# Substitutions in a nanobody against a DUF7683 domain

The binder covers a patch of β-sheet and its adjoining loops on a DUF7683 domain-containing protein from Gammaproteobacteria, a surface that mixes hydrophobic and charged side chains. All structures and binding effects described here are computed, and none has been measured.

Target sequence: MIFSVMGFHPGRDELVFEHGISLSVADLTPVMQWTNTNECIGVDFRLTAAQALEIERLASVVFPEGLDLYLTSSG

Starting nanobody: QLQLVESGGGLVQAGGSLRLSCTASGSTRTMGWFRQGPGKEREFVASINVYTGGTYYVDSVKGRFTISRDNAKNTLYLQMNSLKSEDTAVYYCAAIGRDSPGNYDHWGKGTRVTVSS

Computed backbone of the complex, before any changes:
């Protein structure tokens, strides 16, 4: 399972940012507050500002400002 | 408001193939197929991200099923090859709506697939 963050300008339907993150399900579980690992399978999640900041810290990345951000996965 | 309509289910012999379709009436972020076999809970089968094209499959169907999407027609497909009796189920198209917080919040009525030996 590979995670990435998608970014959109608010109210827009065009993907303008996508970046893979080197975090595991275990790393993301406390950030996303998942109660079981099946919650992340085949799902993407709108990130709150706090969640986005924590992911930036954990993955040592910086996301562009002003975007609506989503956590997505593939495998 | 978002409506999902499946088609393509039917009776097929083991080892055969079948292609399911699902047309969405509105914008989606992720689409997927789930299935519910007799006496079982509904389970995830496959998903595709509308924007990245990223896919995910449950292990039991990898190499046999292919999920794909025609963006222009807003139509989701599931090509099912090398079908087994354990693939017998009602197959549901599901979507994470464009404005959804992250859950599959739109579901079709399902299309029945029966795999006979």
């Amino acid at each position: 399972m590979i995670f990435s963050v998608m970014g959109f300008h608010p109210g827009r339907d065009e993907l303008v940012f996508e970046h893979g993150i080197s975090l595991s399900v275990a790393d993301l579980t406390p950030v996303m507050q998942w109660t079981n690992t099946n919650e992340c399978i085949g799902v993407d999640f709108r990130l709150t500002a706090a969640q986005a900041l924590e992911i930036e810290r954990l993955a040592s990345v910086v996301f562009p400002e002003g975007l609506d951000l989503y956590l997505t996965s593939s495998g | 408001q978002l409506q999902l309509v499946e088609s393509g289910g039917g009776l097929v012999q083991a080892g055969g193939s079948l292609r399911l379709s699902c047309t969405a009436s509105g914008s989606t972020r992720t689409m997927g197929w789930f299935r519910q076999g007799p006496g079982k809970e509904r389970e995830f089968v496959a998903s595709i991200n509308v924007y990245t094209g990223g896919t995910y499959y449950v292990d039991s169907v990898k190499g046999r099923f292919t999920i794909s999407r025609d963006n222009a027609k807003n139509t989701l497909y599931l090509q099912m090859n090398s079908l087994k009796s354990e693939d017998t189920a009602v197959y549901y198209c599901a979507a994470i709506g464009r404005d959804s917080p992250g859950n599959y919040d739109h579901w079709g009525k399902g299309t029945r697939v029966t795999v006979s030996s």

Residues are numbered sequentially along each chain, not by an antibody scheme. Each round modifies the parent sequence, meaning the best design so far, and is judged against it.

Round 1. T30I is expected to improve binding greatly. The binder's Thr30 hydrogen-bonds to target Asp44, whereas isoleucine lies against the target loop at Gly42, Val43 and Asp44. Covering this loop with nonpolar surface seems worth more than the polar bond, although contacts also shift elsewhere, including a new hydrogen bond from binder Ser27 to target Asp13. T30I is carried forward.

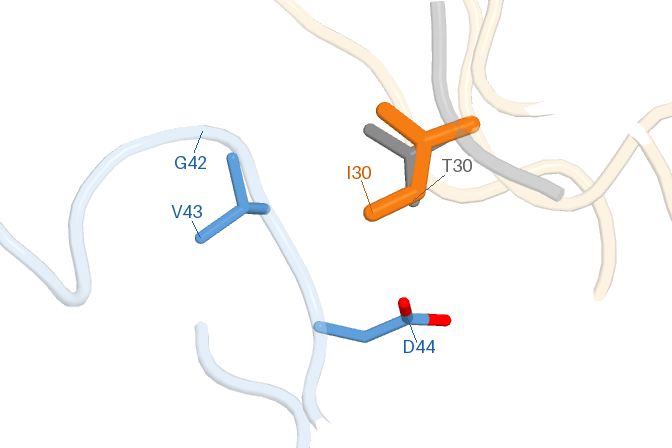
T30I beside target Gly42, Val43 and Asp44, with the old side chain gray, the new one orange and target residues blue. These views use one predicted model apiece and draw its polar contacts as dashes; some don't hold up in repeat predictions, and the text doesn't count them.

Round 2. If R29Y is made, predicted binding is much poorer. Binder Arg29 forms a salt bridge with target Asp44 and rests on target Tyr70. The tyrosine variant cannot be placed reliably, so the lost charge pair is only a plausible cause. Arg29 stays.

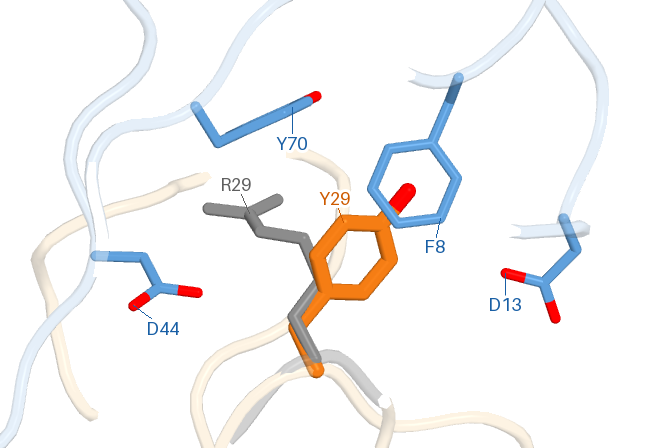
R29Y with target Phe8, Asp13, Asp44 and Tyr70.

Round 3. Relative to the parent sequence, I96T is predicted to disfavor complex formation strongly. Binder Ile96 sits against target Val43, while the smaller, polar threonine finds no lasting contact. Binder Arg29 also trades its salt bridge with target Asp44 for one with Asp13, suggesting that Ile96 helps organize the surrounding interface. The substitution is dropped.

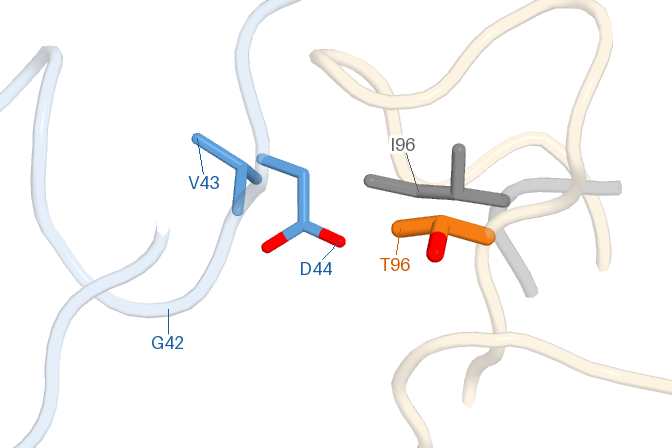
I96T with target Gly42, Val43 and Asp44.

Round 4. D99Y is probably tighter than the parent sequence, as modelled. Binder Asp99 has no stable partner, but tyrosine leans on target Gly11 and hydrogen-bonds to its backbone and to target Asp13. The gain could come from these contacts or from removing a negative charge near Asp13. D99Y joins T30I in the parent sequence.

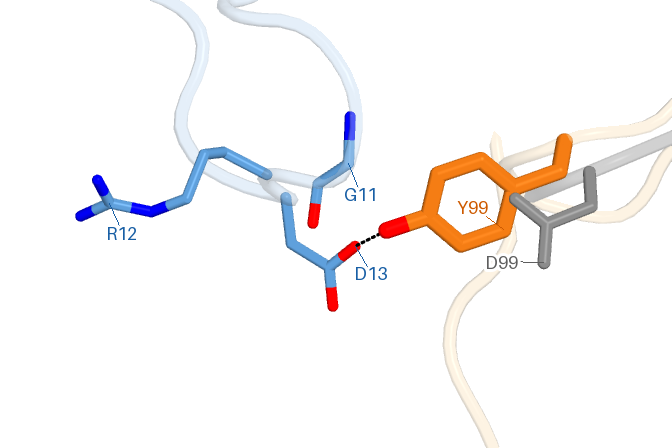
D99Y with target Gly11, Arg12 and Asp13.

Round 5. Consider T52Y, which is predicted to worsen binding sharply. Binder Thr52 fits against Met6 and Glu18 on the target's sheet. Tyrosine keeps Glu18, reaches target Thr72 and hydrogen-bonds to target Ser4, but leaves Met6. The contacts alone do not explain so large a loss; perhaps the ring is too bulky here. Thr52 is retained.

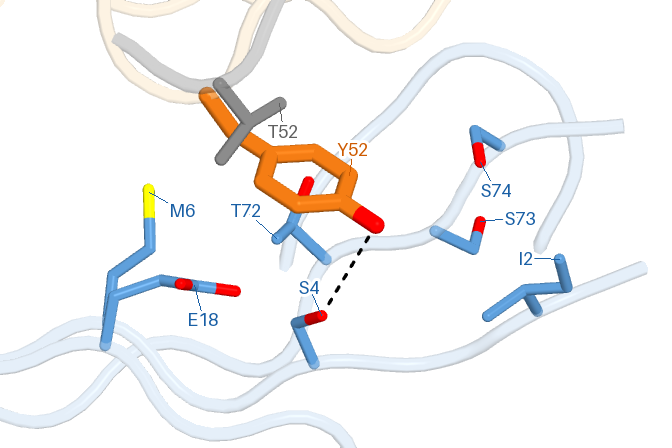
T52Y with target Ser4, Met6, Glu18 and Thr72.

Round 6. The Y51V variant has much lower predicted affinity than the parent sequence. Binder Tyr51 covers target Phe8 and Leu15 and hydrogen-bonds to the backbone of target Asp13. No dependable pose emerges with valine, which is presumably too short to span that patch and has no hydroxyl to offer. Tyr51 stays.

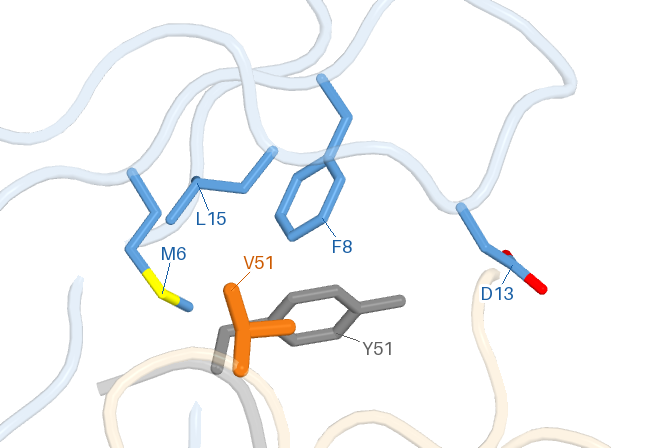
Y51V with target Met6, Phe8, Asp13 and Leu15.

Round 7. R29W/Y51F is expected to weaken binding greatly. Binder Trp29 spreads over target Met6, Phe8, Asp44 and Tyr70, but makes a hydrogen bond to Asp44 in place of the salt bridge. Binder Phe51 still covers target Phe8 and Leu15 but loses the bond to the Asp13 backbone. Either polar loss could matter, and neither substitution is kept.

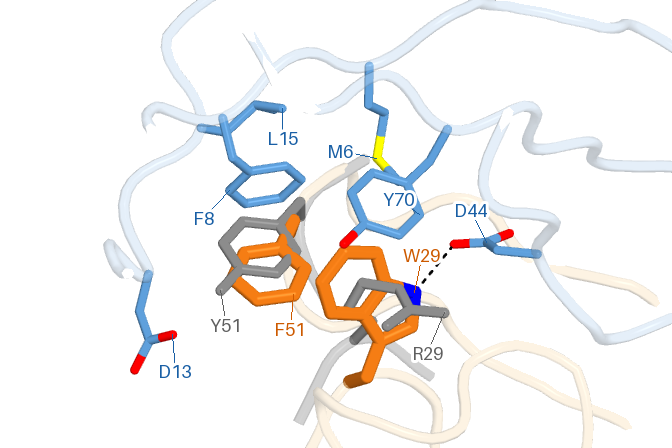
R29W/Y51F with target Met6, Phe8, Asp13, Leu15, Asp44 and Tyr70.

Round 8. With I30V/I96V, computed binding is much poorer. Both binder isoleucines touch target Val43. Shortened by a carbon each, Val30 keeps only target Asp44 and Val96 merely grazes the loop. Looser packing around Val43 is the likely cost, though it cannot be apportioned between the positions. Both isoleucines remain.

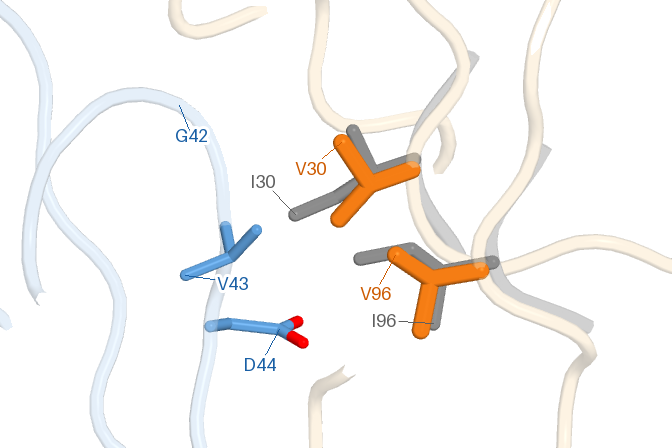
I30V/I96V with target Gly42, Val43 and Asp44.

Round 9. Relative to the parent sequence, R98Y seems to leave modelled complex formation about the same. Like binder Arg98, tyrosine contacts target Phe8 and Asp13 and bonds to the backbone of target Arg12. The salt bridge to Asp13 and the hydrogen bond to target Tyr70 disappear, as do binder Tyr99's contacts. New packing, including against Arg12, may compensate. The parent sequence keeps Arg98.

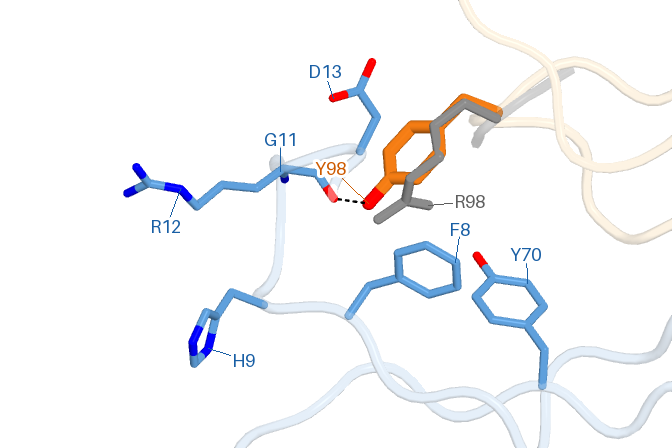
R98Y with target Phe8, Arg12, Asp13 and Tyr70.

Round 10. I96R is computed to be far looser than the parent sequence. It puts a long, charged side chain where binder Ile96 meets target Val43. The variant has no trustworthy pose, but a charge would plausibly be costly at this nonpolar contact. It is discarded.

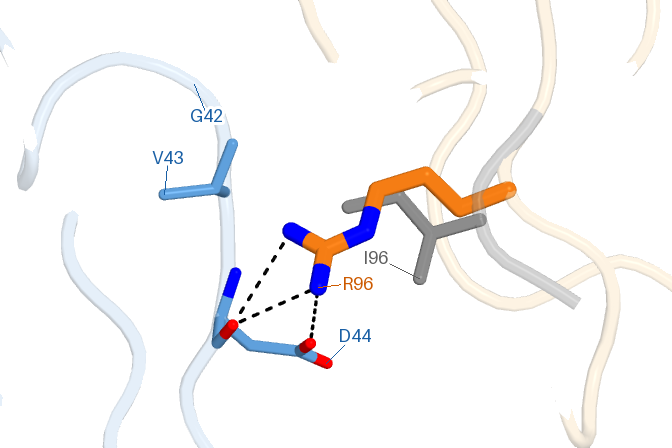
I96R with target Gly42, Val43 and Asp44.

Round 11. Take Y99L, which is predicted to leave binding essentially alone. Leucine only brushes target Gly11 and lacks tyrosine's hydrogen bonds to target Gly11 and Asp13, while binder Arg98 loses its salt bridge. This suggests that the gain in round 4 owes more to removing aspartate than to tyrosine's own bonds. Tyr99 stays.

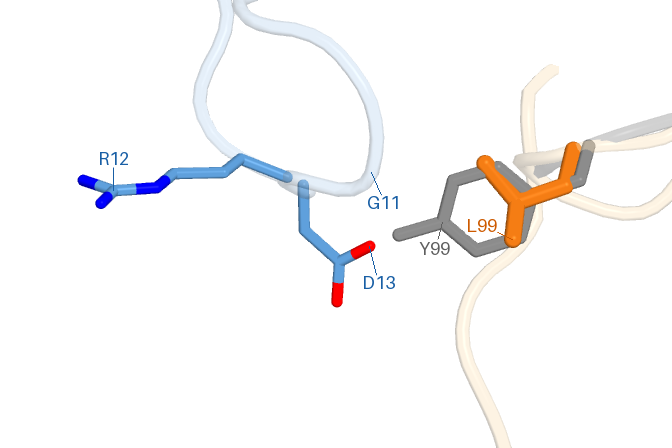
Y99L with target Gly11, Arg12 and Asp13.

Round 12. For R29F/Y56I, predicted affinity is far below that of the parent sequence. Binder Phe29 gains packing against target Met6 and Phe8 but cannot form the salt bridge to Asp44. Binder Tyr56 spans target Met1, Ile41, Gly42 and Ser73 through Gly75, whereas isoleucine reaches only Ser73 and Ser74 and loses the hydrogen bond to Ser73. Both changes may contribute, and the pair is dropped.

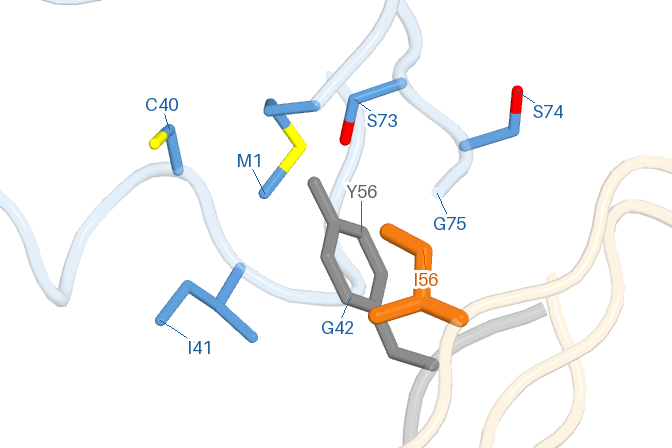
Y56I with target Met1, Ile41, Gly42 and Ser73 through Gly75.

Round 13. N49S/R98L is expected to weaken binding. Binder Asn49 hydrogen-bonds to target Thr72, which the shorter serine scarcely reaches. Binder Leu98 still touches target Asp13, but gives up arginine's polar bonds and its contact with target Phe8. The effects cannot be separated, and the parent sequence is unchanged.

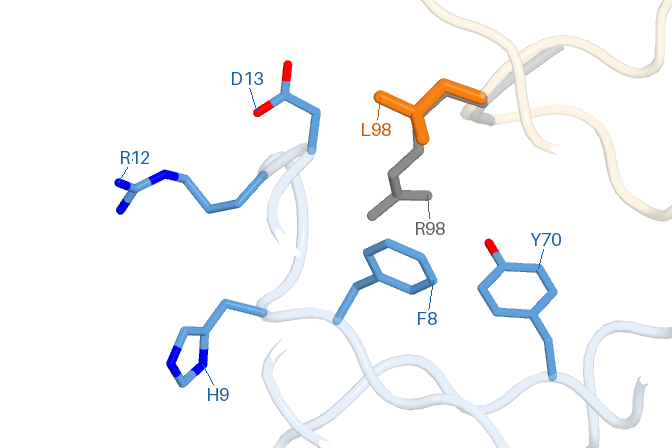
R98L with target Phe8, Arg12, Asp13 and Tyr70.

Round 14. If I30N is made, binding is predicted to be much poorer. Asparagine hydrogen-bonds to the backbone of target Gly42 but loses isoleucine's packing against target Val43 and Asp44. As with the original threonine, a polar bond appears to be a poor replacement for hydrophobic cover. The binder keeps Ile30.

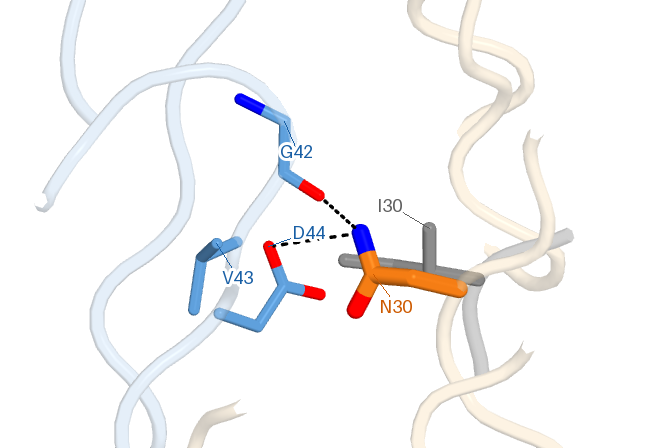
I30N with target Gly42, Val43 and Asp44.

Round 15. Relative to the parent sequence, Y56W/P101R is predicted to favor complex formation. Binder Trp56 keeps all of tyrosine's partners and adds a hydrogen bond to the backbone of target Ser73. Binder Arg101 loses proline's backbone hydrogen bond with target Arg46 and brings a like charge near it. Elsewhere, binder Ser47 and Asn103 settle against target Gly42 and Val43, respectively. The tryptophan contacts look more favorable, but neither substitution is tested alone. Both are carried forward.

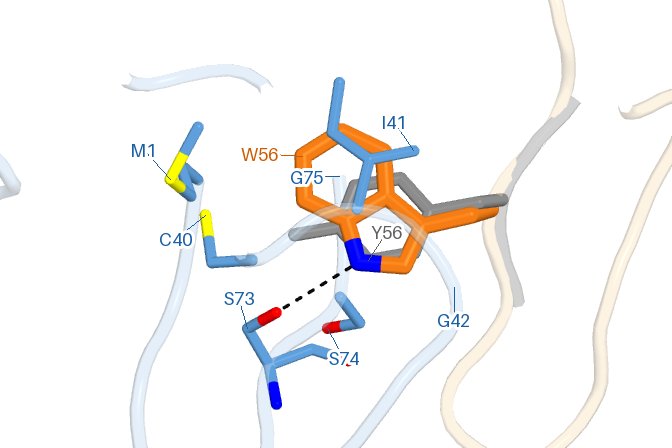
Y56W with target Met1, Ile41, Gly42 and Ser73 through Gly75.

Round 16. Y51N comes out far looser than the parent sequence in the prediction. Binder Tyr51 now lies across target Met6, Phe8 and Leu15, still bonded to the Asp13 backbone. Asparagine, like valine earlier, gives no reliable pose, which is consistent with this patch needing a large ring. Tyr51 is retained.

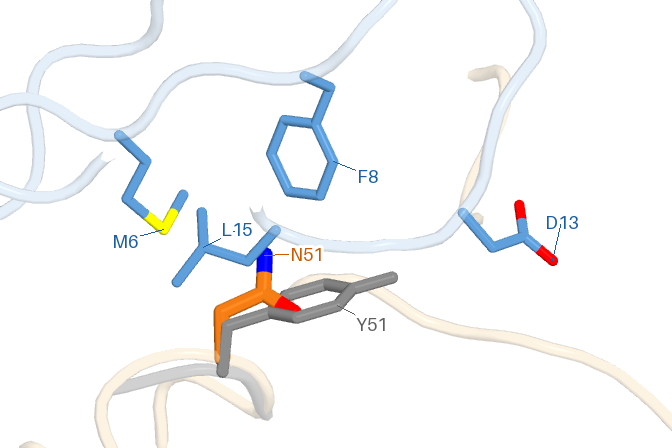
Y51N, laid onto the earlier design's pose, with target Met6, Phe8, Asp13 and Leu15.

Round 17. Consider Y99R, which is expected to leave binding much as it is. Arginine preserves tyrosine's packing and backbone bond at target Gly11, and forms a salt bridge with target Asp13 in place of the hydrogen bond. That this brings no clear gain again suggests that avoiding aspartate matters most here. The binder keeps Tyr99.

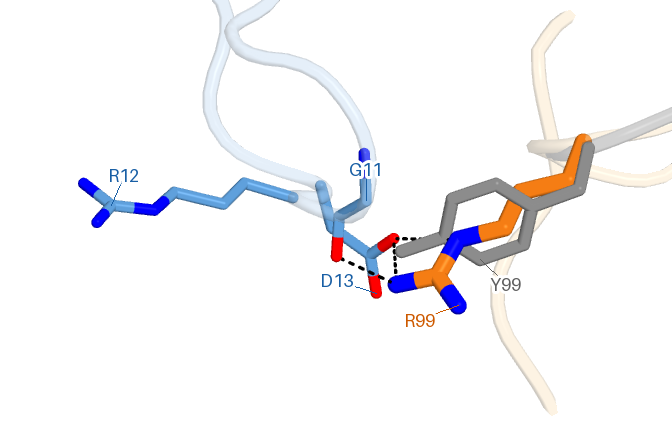
Y99R with target Gly11, Arg12 and Asp13.

Round 18. The N49Q/T52H variant has much lower computed affinity than the parent sequence. The positions effectively swap partners: binder Gln49 leaves target Thr72 for Met6, while binder His52 leaves target Met6 and Glu18 to bond with Thr72. Binder Trp56 also loses its bond to the target's Ser73 backbone. The larger side chains may disturb the fit against the sheet, though either could be responsible. Neither is kept.

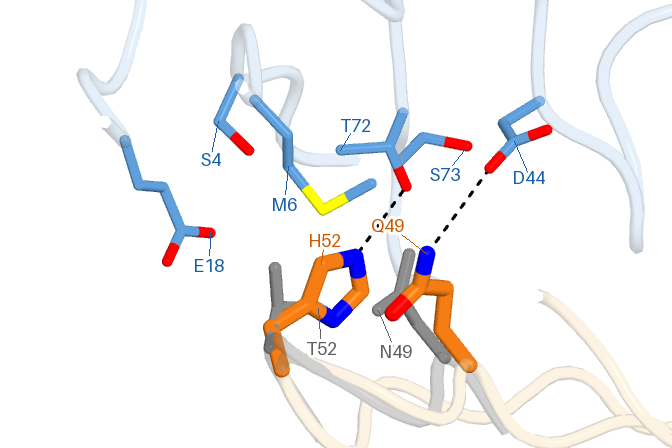
N49Q/T52H with target Met6, Glu18, Thr72 and Ser73.

Round 19. R29Y/I96N is expected to weaken binding greatly. Binder Tyr29 lies against target Met6, Phe8 and Asp44, with a hydrogen bond replacing the salt bridge, and binder Asn96 hardly reaches target Val43. The result agrees with the earlier losses from single substitutions at each position, and the parent sequence stands.

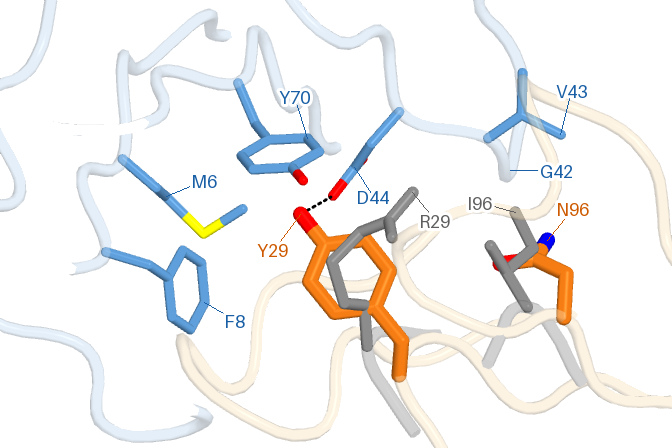
R29Y/I96N with target Met6, Phe8, Val43, Asp44 and Tyr70.

The best design overall is T30I/Y56W/D99Y/P101R. It is predicted to bind far better than the starting nanobody, and its interface is modelled with confidence.

Final sequence: QLQLVESGGGLVQAGGSLRLSCTASGSTRIMGWFRQGPGKEREFVASINVYTGGTWYVDSVKGRFTISRDNAKNTLYLQMNSLKSEDTAVYYCAAIGRYSRGNYDHWGKGTRVTVSS

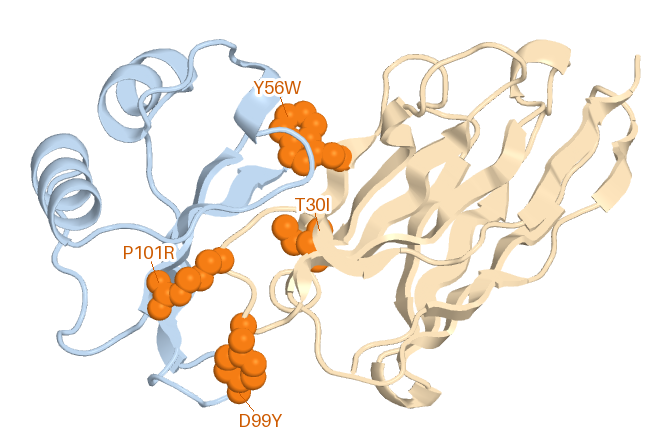
The final complex, with the target pale blue, the binder pale orange and side chains that differ from the start as orange spheres.

The predictions favor a binder that covers target Val43 with hydrophobic side chains, here isoleucines at 30 and 96, and pairs Arg29 with the neighboring target Asp44. They also favor tyrosine at binder position 51, over target Phe8 and Leu15. On evidence from paired substitutions only, a large aromatic residue suits position 56, between target Ile41 and Ser73, and asparagine suits position 49, facing target Thr72. The compact threonine at 52 is best left in place.

The binder has more freedom near the target loop from Gly11 to Asp13, where position 98 accepts arginine or tyrosine and 99 accepts tyrosine, leucine or arginine. The predictions argue against aspartate at 99, polar residues at 30 or 96, aromatic residues at 29, small side chains at 51 and bulky ones at 52, even where the replacement makes new contacts.